Student: How can a nanobody grip a mostly helical surface where leucines, alanines, a proline and a phenylalanine lie among polar and charged groups? It has to cover the greasy parts without leaving the polar ones short of partners.

The target is a muconolactone isomerase domain-containing protein from Bacteroidota: MKRIIVDIVSNLDAIPNLQDLLPLEFAASLALKEKGVLENLFTKEDRMGAVLIFQDLELEQAKDAVSKLPLFDYFEKVEYFEVSKHF

The starting nanobody is: QVQLQESGGGLVQAGGSLRLSCAASGNIDSIFIMGWYRQAPGKERELVASIMLNLVPNYADSVKGRFTISRDNAKNTVYLQMNSLKPEDTAVYYCAAKRLSVEVNTLKDEDDVDYWGQGTQVTVSS

Folding the sequences together gives this model.
């Protein structure tokens, strides 16, 4: 089973209006989960970003979904890993 | 589904401190915002502080600089540290929680609250 892991680096403390944007980010992420393409969302304990796990998407579709996230302009680095899930 | 259990209320002299705790249990993965409301005698219930996940706190103007909200991820517990307490802070304090939805997510209106605690009395004597 294929997955796409997305490692997002962002400094939450440097984002202006995070209080207004974070609800929008999580609502957009929940919408992706309800479509069946976002399996998991993790926030990093050091406040320096998030990890997303996509399923049932091609890499370019995952990049497109990430580019539409409300916080996208504040992502300092985004890395994509195509992986095989065994369990 | 979610149960909120409060503790830490009591009687304290003006200028003193108290720490309230709210432990969440049940299906807590869906909880996006937790916070504290209070209701003084003869007044409407008001939002005191809230925190989105463990990331973004927000405070009523009347408590800024005196109260600190935090969340312990390991214990699924939200805390309200109340310093420099005044008689005006006397109220029943209620833990409140809001589930994540695809719509706008806020704790500003009590009608948006999905889960309430039972309340804990805080009394500040002069």
């Amino acid at each position: 089973m294929k997955r796409i892991i997305v490692d997002i680096v962002s400094n939450l403390d440097a984002i202006p209006n995070l209080q207004d944007l974070l609800p929008l980010e999580f609502a957009a992420s929940l919408a992706l989960k309800e479509k069946g393409v976002l399996e998991n969302l993790f926030t990093k304990e050091d406040r320096m970003g998030a990890v997303l796990i996509f399923q049932d998407l091609e890499l370019e579709q995952a990049k497109d979904a990430v580019s539409k996230l409300p916080l996208f302009d504040y992502f300092e680095k985004v890395e994509y890993f195509e992986v095989s899930k065994h369990f | 589904q979610v149960q909120l259990q409060e503790s830490g209320g009591g009687l304290v002299q003006a200028g003193g401190s108290l720490r309230l705790s709210c432990a969440a249990s049940g299906n807590i993965d869906s909880i996006f915002i937790m916070g504290w409301y209070r209701q003084a005698p003869g007044k409407e219930r008001e939002l005191v502080a809230s925190i989105m996940l463990n990331l973004v706190p927000n405070y009523a103007d009347s408590v800024k600089g005196r109260f600190t909200i935090s969340r312990d991820n390991a214990k699924n517990t939200v805390y309200l540290q109340m310093n420099s307490l005044k008689p005006e802070d006397t109220a029943v304090y209620y833990c409140a929680a809001k589930r994540l939805s695809v719509e706008v997510n806020t704790l500003k209106d009590e009608d948006d609250v999905d889960y309430w605690g039972q309340g804990t009395q805080v009394t500040v004597s002069s």

Tutor: The structures and binding changes here are all computed predictions, not observations. Numbering runs sequentially along each chain, with no antibody scheme. The binder's CDR2 loop lies against target Leu12, Leu18, Gln19, Leu22, Pro23, Phe26 and Arg47. CDR1 touches Pro23 and Phe26, while CDR3 covers Phe26, Leu30 and Ala31. Every mutation is in the binder and is judged against the parent sequence, the best design so far.

Student: Val56 in CDR2 rests on target Leu18 and Gln19. Does V56L improve or worsen binding?

Tutor: It improves predicted binding, so Leu56 enters the parent sequence. Leucine keeps both contacts and reaches target Leu22, while the backbone of binder Pro57 gains a hydrogen bond to Gln19. The extra carbon probably fills out this hydrophobic patch.

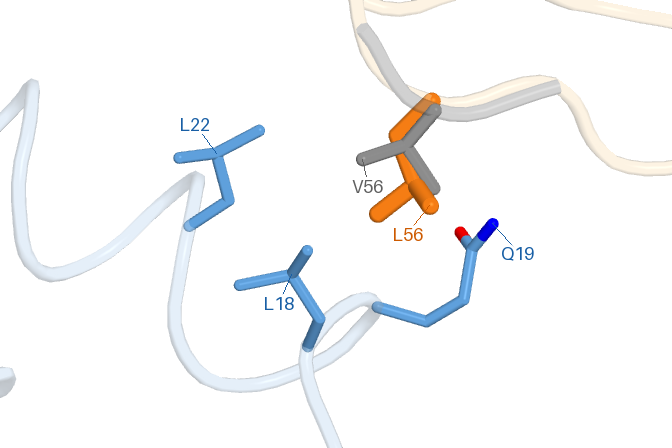
V56L beside target Leu18, Gln19 and Leu22, with the old side chain gray, the new one orange and target residues blue. These views use one predicted model apiece and draw its polar contacts as dashes; the text counts only contacts that most of the models share.

Student: In CDR3, Ser101 grazes target Ala27 and Leu30, and Val102 sits on Leu30 and Ala31. Does S101F/V102S reduce affinity?

Tutor: Yes, predicted affinity falls. Neither new residue holds a steady contact, and Pro57 loses its hydrogen bond. A new salt bridge from binder Asp29 to target Lys33 apparently cannot make up for uncovering that part of the helix.

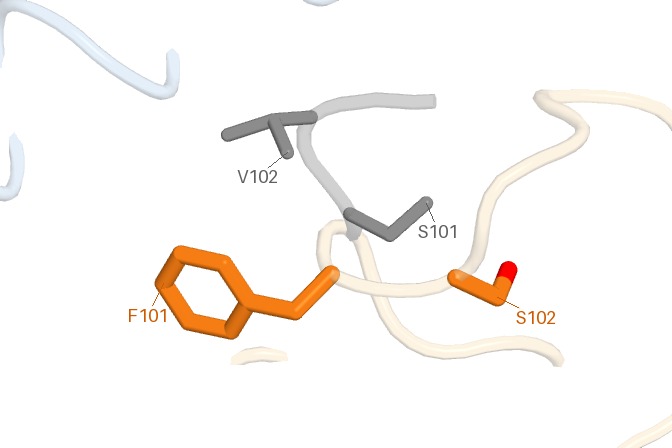
S101F/V102S, with the old binder laid onto the new pose and no target residue close enough to draw.

Student: Leu53 touches target Phe26. Leu55 lies on Leu12 and Leu22, and its backbone hydrogen-bonds to Arg47. Which binds more tightly, L53M/L55Y or the parent sequence?

Tutor: The parent sequence, by a wide predicted margin. Met53 still meets Phe26, but Tyr55 only leans on Arg47, giving up both leucines and the hydrogen bond. That loss is a plausible cause, although the methionine may contribute.

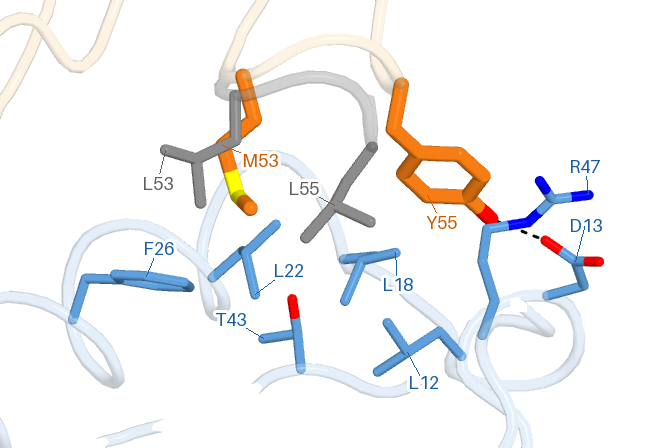
L53M/L55Y among target residues including Leu12, Leu22, Phe26 and Arg47.

Student: Leu100 in CDR3 spans target Phe26 and Leu30. Is L100Y likely to strengthen binding?

Tutor: No, it probably weakens it greatly. Tyrosine lies over Pro23, Phe26 and Ala27, leaving Leu30. Binder Val102 also loses Leu30, and Pro57 and Asn58 lose contacts with Gln19. The larger ring seems to unsettle both ends of the interface.

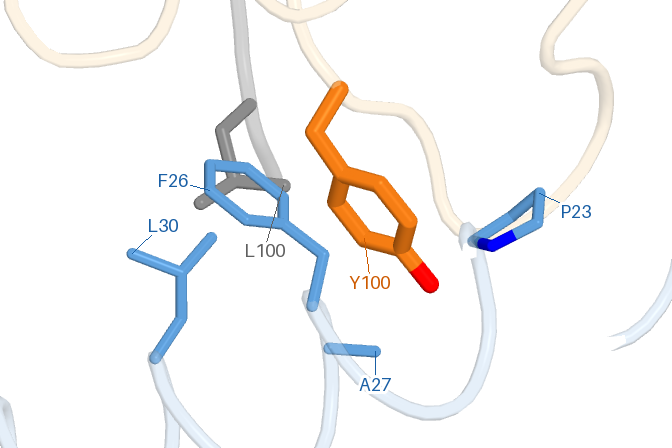
L100Y with target Pro23, Phe26, Ala27 and Leu30.

Student: Leu56 contacts target Leu18, Gln19 and Leu22. Is L56I better or worse for binding?

Tutor: Worse, in the prediction. Isoleucine touches the same residues, but binder Met52 slips off Gln19 and the Pro57 hydrogen bond disappears. Like valine, isoleucine branches next to the backbone, which may keep the loop from settling as it does with leucine.

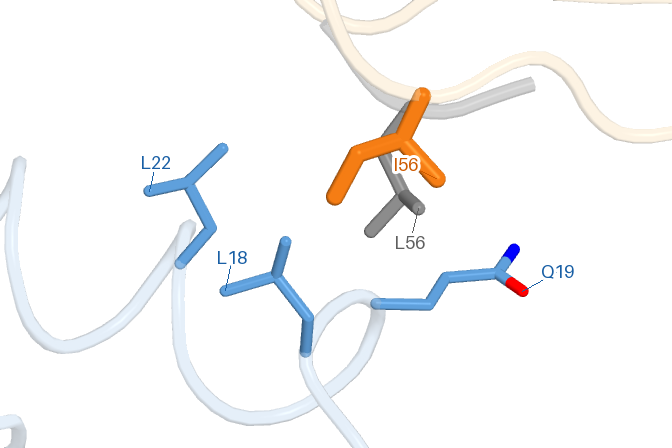
L56I against target Leu18, Gln19 and Leu22.

Student: Ser101 only brushes target Ala27 and Leu30, as Asn105 in CDR3 does Pro23 and Ala27. Does S101A/N105Q lower affinity?

Tutor: Yes, it is expected to. Gln105 settles on Pro23, while Ala101 has no stable contact. The binder shifts, taking its Met52 off Leu22 and Pro23 and breaking the Pro57 hydrogen bond. The new contacts seem to come at the expense of established ones.

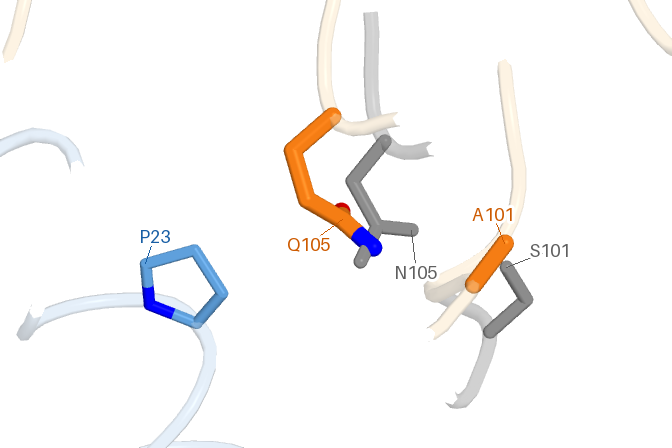
S101A/N105Q near target Pro23, with the old binder overlaid on the new pose.

Student: Phe32 in CDR1 covers target Pro23 and Phe26, and Leu56 covers Leu18, Gln19 and Leu22. Between F32Y/L56Y and the parent sequence, which binds more tightly?

Tutor: The parent sequence is predicted to be far tighter. The variant has no reliable placement, so its contacts cannot be interpreted. Added bulk or a buried hydroxyl could be responsible, at either position.

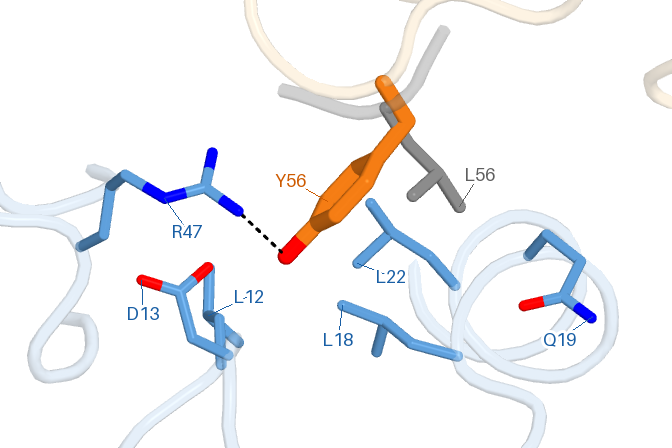
L56Y from this pair, with target residues including Leu18, Gln19 and Leu22.

Student: Asn54 in CDR2 just reaches target Arg47, and Val102 rests on Leu30 and Ala31. Is N54M/V102G likely to tighten binding?

Tutor: No, it probably loosens it considerably. Neither replacement keeps a steady contact, the binder moves, and its Leu100 leaves Leu30. Glycine has no side chain to cover the helix, which could matter, but the two mutations cannot be separated.

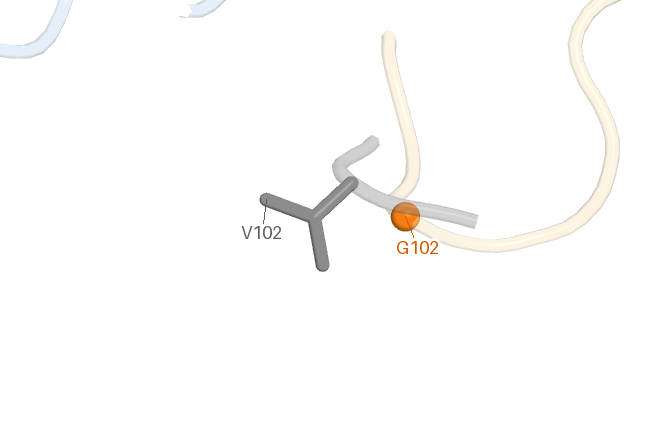
V102G from this pair, with the old binder superimposed on the new pose and no target residue near enough to show.

Student: Does N54T alone, replacing that faint contact with target Arg47, improve or worsen binding?

Tutor: It worsens predicted binding sharply. Thr54 packs against Leu22 and Phe26, and its backbone hydrogen-bonds to Arg47. Meanwhile binder Leu55 loses Leu12, Leu22 and its own bond to Arg47. Threonine appears to displace a neighbor better suited to that greasy surface.

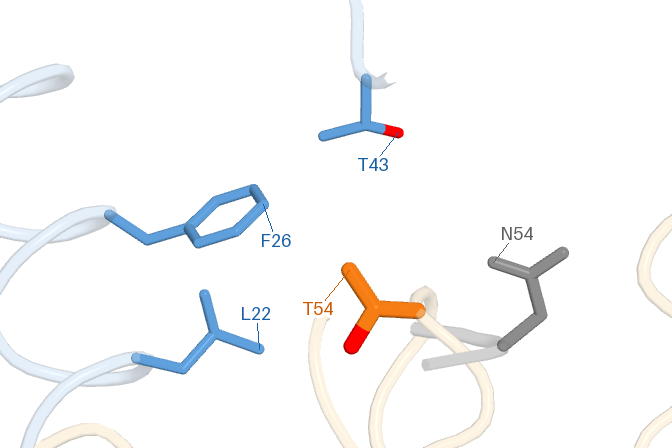
N54T with target Leu22, Phe26 and Thr43.

Student: With Ser101 skimming target Ala27 and Leu30, and Val102 on Leu30 and Ala31, does S101T/V102T reduce affinity?

Tutor: No, it raises predicted affinity, and both threonines join the parent sequence. The contacts stay the same, so they do not explain the gain. Threonine resembles valine in shape but carries a hydroxyl, which may suit a partly exposed edge. Neither mutation can be credited alone.

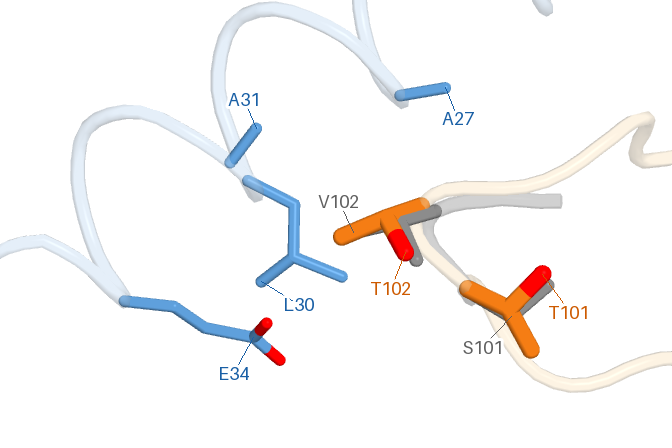
S101T/V102T beside target Ala27, Leu30, Ala31 and Glu34.

Student: Leu56 still meets target Leu18, Gln19 and Leu22. Which is tighter, the L56V reversion or the parent sequence?

Tutor: The parent sequence, as modelled. Valine falls short of Leu22 and the Pro57 hydrogen bond goes, supporting the idea that leucine's reach and shape both matter.

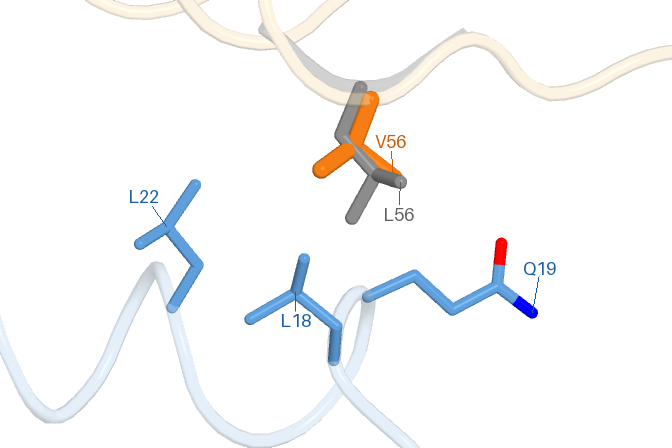
L56V next to target Leu18, Gln19 and Leu22.

Student: Asn58 in CDR2 lies against target Gln19, and Asn105 is at the fringe of Pro23 and Ala27. Is N58L/N105Y likely to strengthen binding?

Tutor: No, it probably weakens it. Leu58 keeps Gln19, Tyr105 only grazes Pro23, and binder Val104 picks up Leu24. However, Met52 loses Gln19 and Pro57 loses its hydrogen bond. The glutamine may prefer a polar neighbor, though the tyrosine could also be responsible.

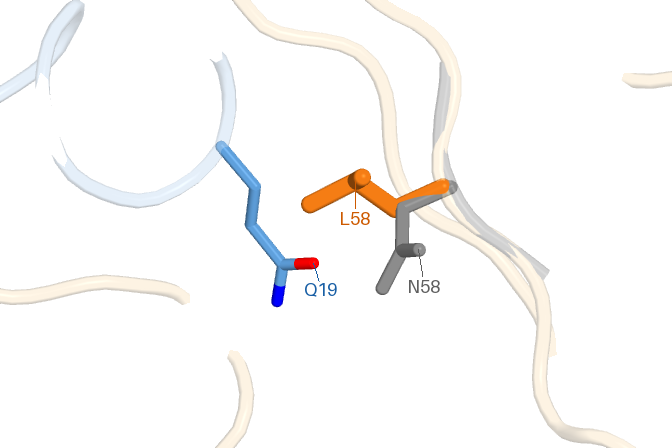
N58L from this pair, beside target Gln19.

Student: Thr101 makes glancing contact with target Ala27 and Leu30. Does T101K help or hurt binding?

Tutor: It hurts predicted binding. Lysine touches the same residues just as lightly, so the contacts offer no explanation. A long, charged side chain may be a poor match beside this nonpolar patch.

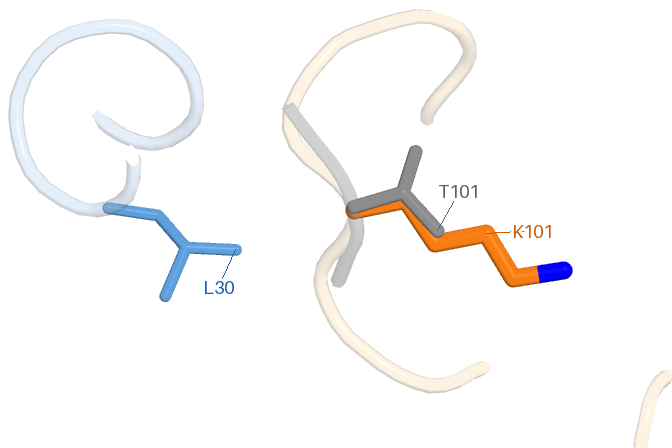
T101K near target Leu30.

Student: Thr102 sits on target Leu30 and Ala31, and Glu103 brushes Ala27. Does T102H/E103L reduce affinity?

Tutor: Yes, the computed drop is large. Neither new side chain holds on to the target, the binder shifts, and CDR2 loses several contacts with Gln19. Histidine may be too bulky to lie against the helix, though replacing the glutamate could matter too.

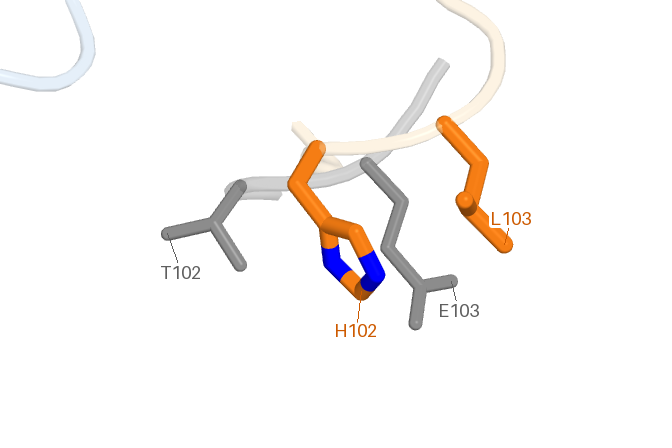
T102H/E103L, with the old binder placed on the new pose and no target residue within drawing range.

Student: Phe32 rests on target Pro23 and Phe26, and the Pro57 backbone hydrogen-bonds to Gln19. How does F32S/P57G compare with the parent sequence?

Tutor: The parent sequence is expected to bind much more tightly. Ser32 has no lasting contact, and Gly57 only skims Gln19. The pair removes both an aromatic surface and a rigid loop residue, and either loss could be costly.

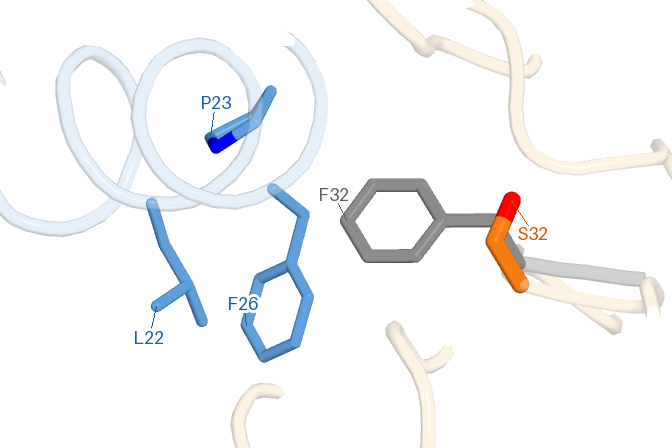
F32S from this pair, with target Leu22, Pro23 and Phe26.

Student: Met52 lies across target Gln19, Leu22 and Pro23, while Asn54 grazes Arg47. Is M52L/N54Q likely to strengthen binding?

Tutor: No, it is probably neutral, and the parent sequence stays. Leu52 gives up Gln19 but keeps Leu22 and Pro23, suggesting that these are its more useful partners. Gln54 remains peripheral, like asparagine.

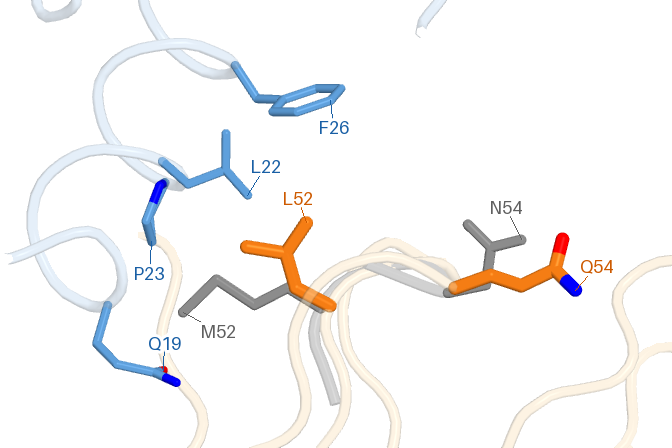
M52L/N54Q with target Gln19, Leu22, Pro23 and Phe26.

Student: Does F32L, replacing the ring on target Pro23 and Phe26, improve or worsen binding?

Tutor: It worsens it, by prediction. Leucine keeps Phe26 but misses Pro23, and binder Met52 trades Gln19 for Phe26. Aromatic rings stack well against proline, so being hydrophobic is probably not enough here.

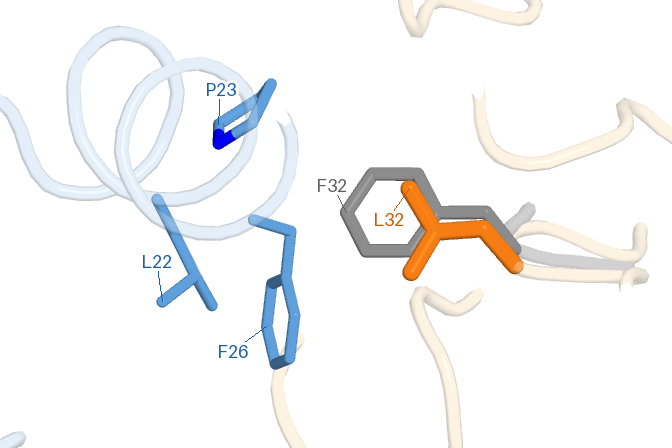
F32L beside target Leu22, Pro23 and Phe26.

Student: Leu55 now touches target Leu12, Leu22 and Phe26 and hydrogen-bonds to Arg47, while Leu56 meets Leu18, Gln19 and Leu22. Does L55Y/L56V lower affinity?

Tutor: Yes, modelled affinity declines. Tyr55 contacts Leu12, Leu22 and Arg47, but the backbone bond to Arg47 passes to binder Asn54. Val56 misses Leu22, and Pro57 loses its bond. Since L56V is unfavorable alone, the tyrosine's share is unclear.

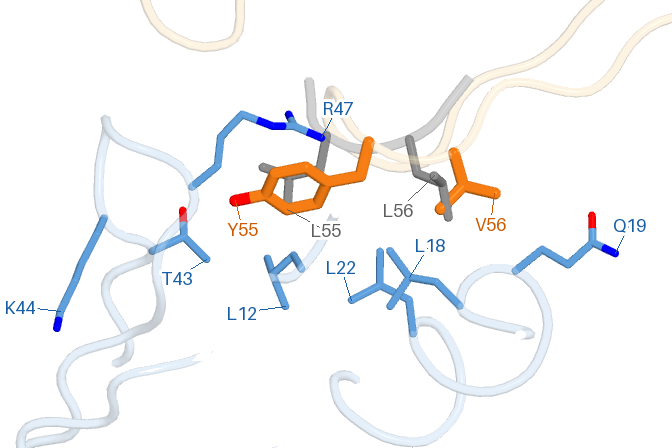
L55Y/L56V among target residues including Leu12, Leu18, Gln19, Leu22 and Arg47.

Student: Met52 contacts target Gln19, Leu22 and Pro23, and Asn105 lightly touches Pro23 and Ala27. Which binds more tightly, M52I/N105A or the parent sequence?

Tutor: The variant, according to the prediction, and both mutations are kept. Ile52 holds Leu22 and Pro23, Ala105 grazes Pro23, and binder Val104 gains Leu24. Isoleucine is less flexible than methionine, and alanine may let CDR3 settle closer, but their contributions are unresolved.

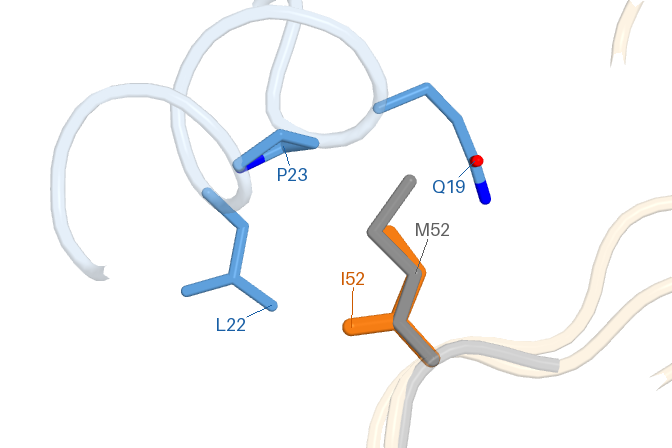
M52I from this pair, with target Gln19, Leu22 and Pro23.

Student: Which design is best overall?

Tutor: That last one, M52I/V56L/S101T/V102T/N105A relative to the start. It is predicted to bind far better than the starting nanobody, with a confidently modelled interface.

Its sequence is: QVQLQESGGGLVQAGGSLRLSCAASGNIDSIFIMGWYRQAPGKERELVASIILNLLPNYADSVKGRFTISRDNAKNTVYLQMNSLKPEDTAVYYCAAKRLTTEVATLKDEDDVDYWGQGTQVTVSS

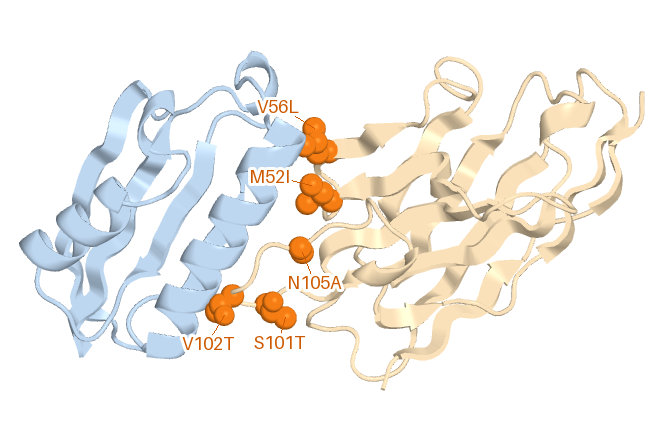
The final complex, with the target pale blue, the binder pale orange and side chains that differ from the start as orange spheres.

Student: So what does this target want from a binder?

Tutor: The predictions favor close-fitting hydrophobic side chains along the helical face. That means binder Phe32 over target Pro23 and Phe26, Ile52 on Leu22 and Pro23, and Leu53 on Phe26. Leu55 covers Leu12 and Leu22, Leu56 covers Leu18 through to Leu22, and Leu100 bridges Phe26 and Leu30.

Around that core, they favor compact threonines at binder positions 101 and 102, Val104 on target Pro23 and Leu24, and alanine at 105 alongside Ile52. The polar links are backbone hydrogen bonds from binder Leu55 to Arg47 and Pro57 to Gln19, and a salt bridge from binder Lys108 to target Asp20.

They disfavor threonine at 54, valine or isoleucine at 56, leucine at 32, tyrosine at 100 and lysine at 101. Every variant that introduces an aromatic ring also fares worse, though most carry a second mutation. Above all, the predictions argue against gaining a contact by displacing those already in place.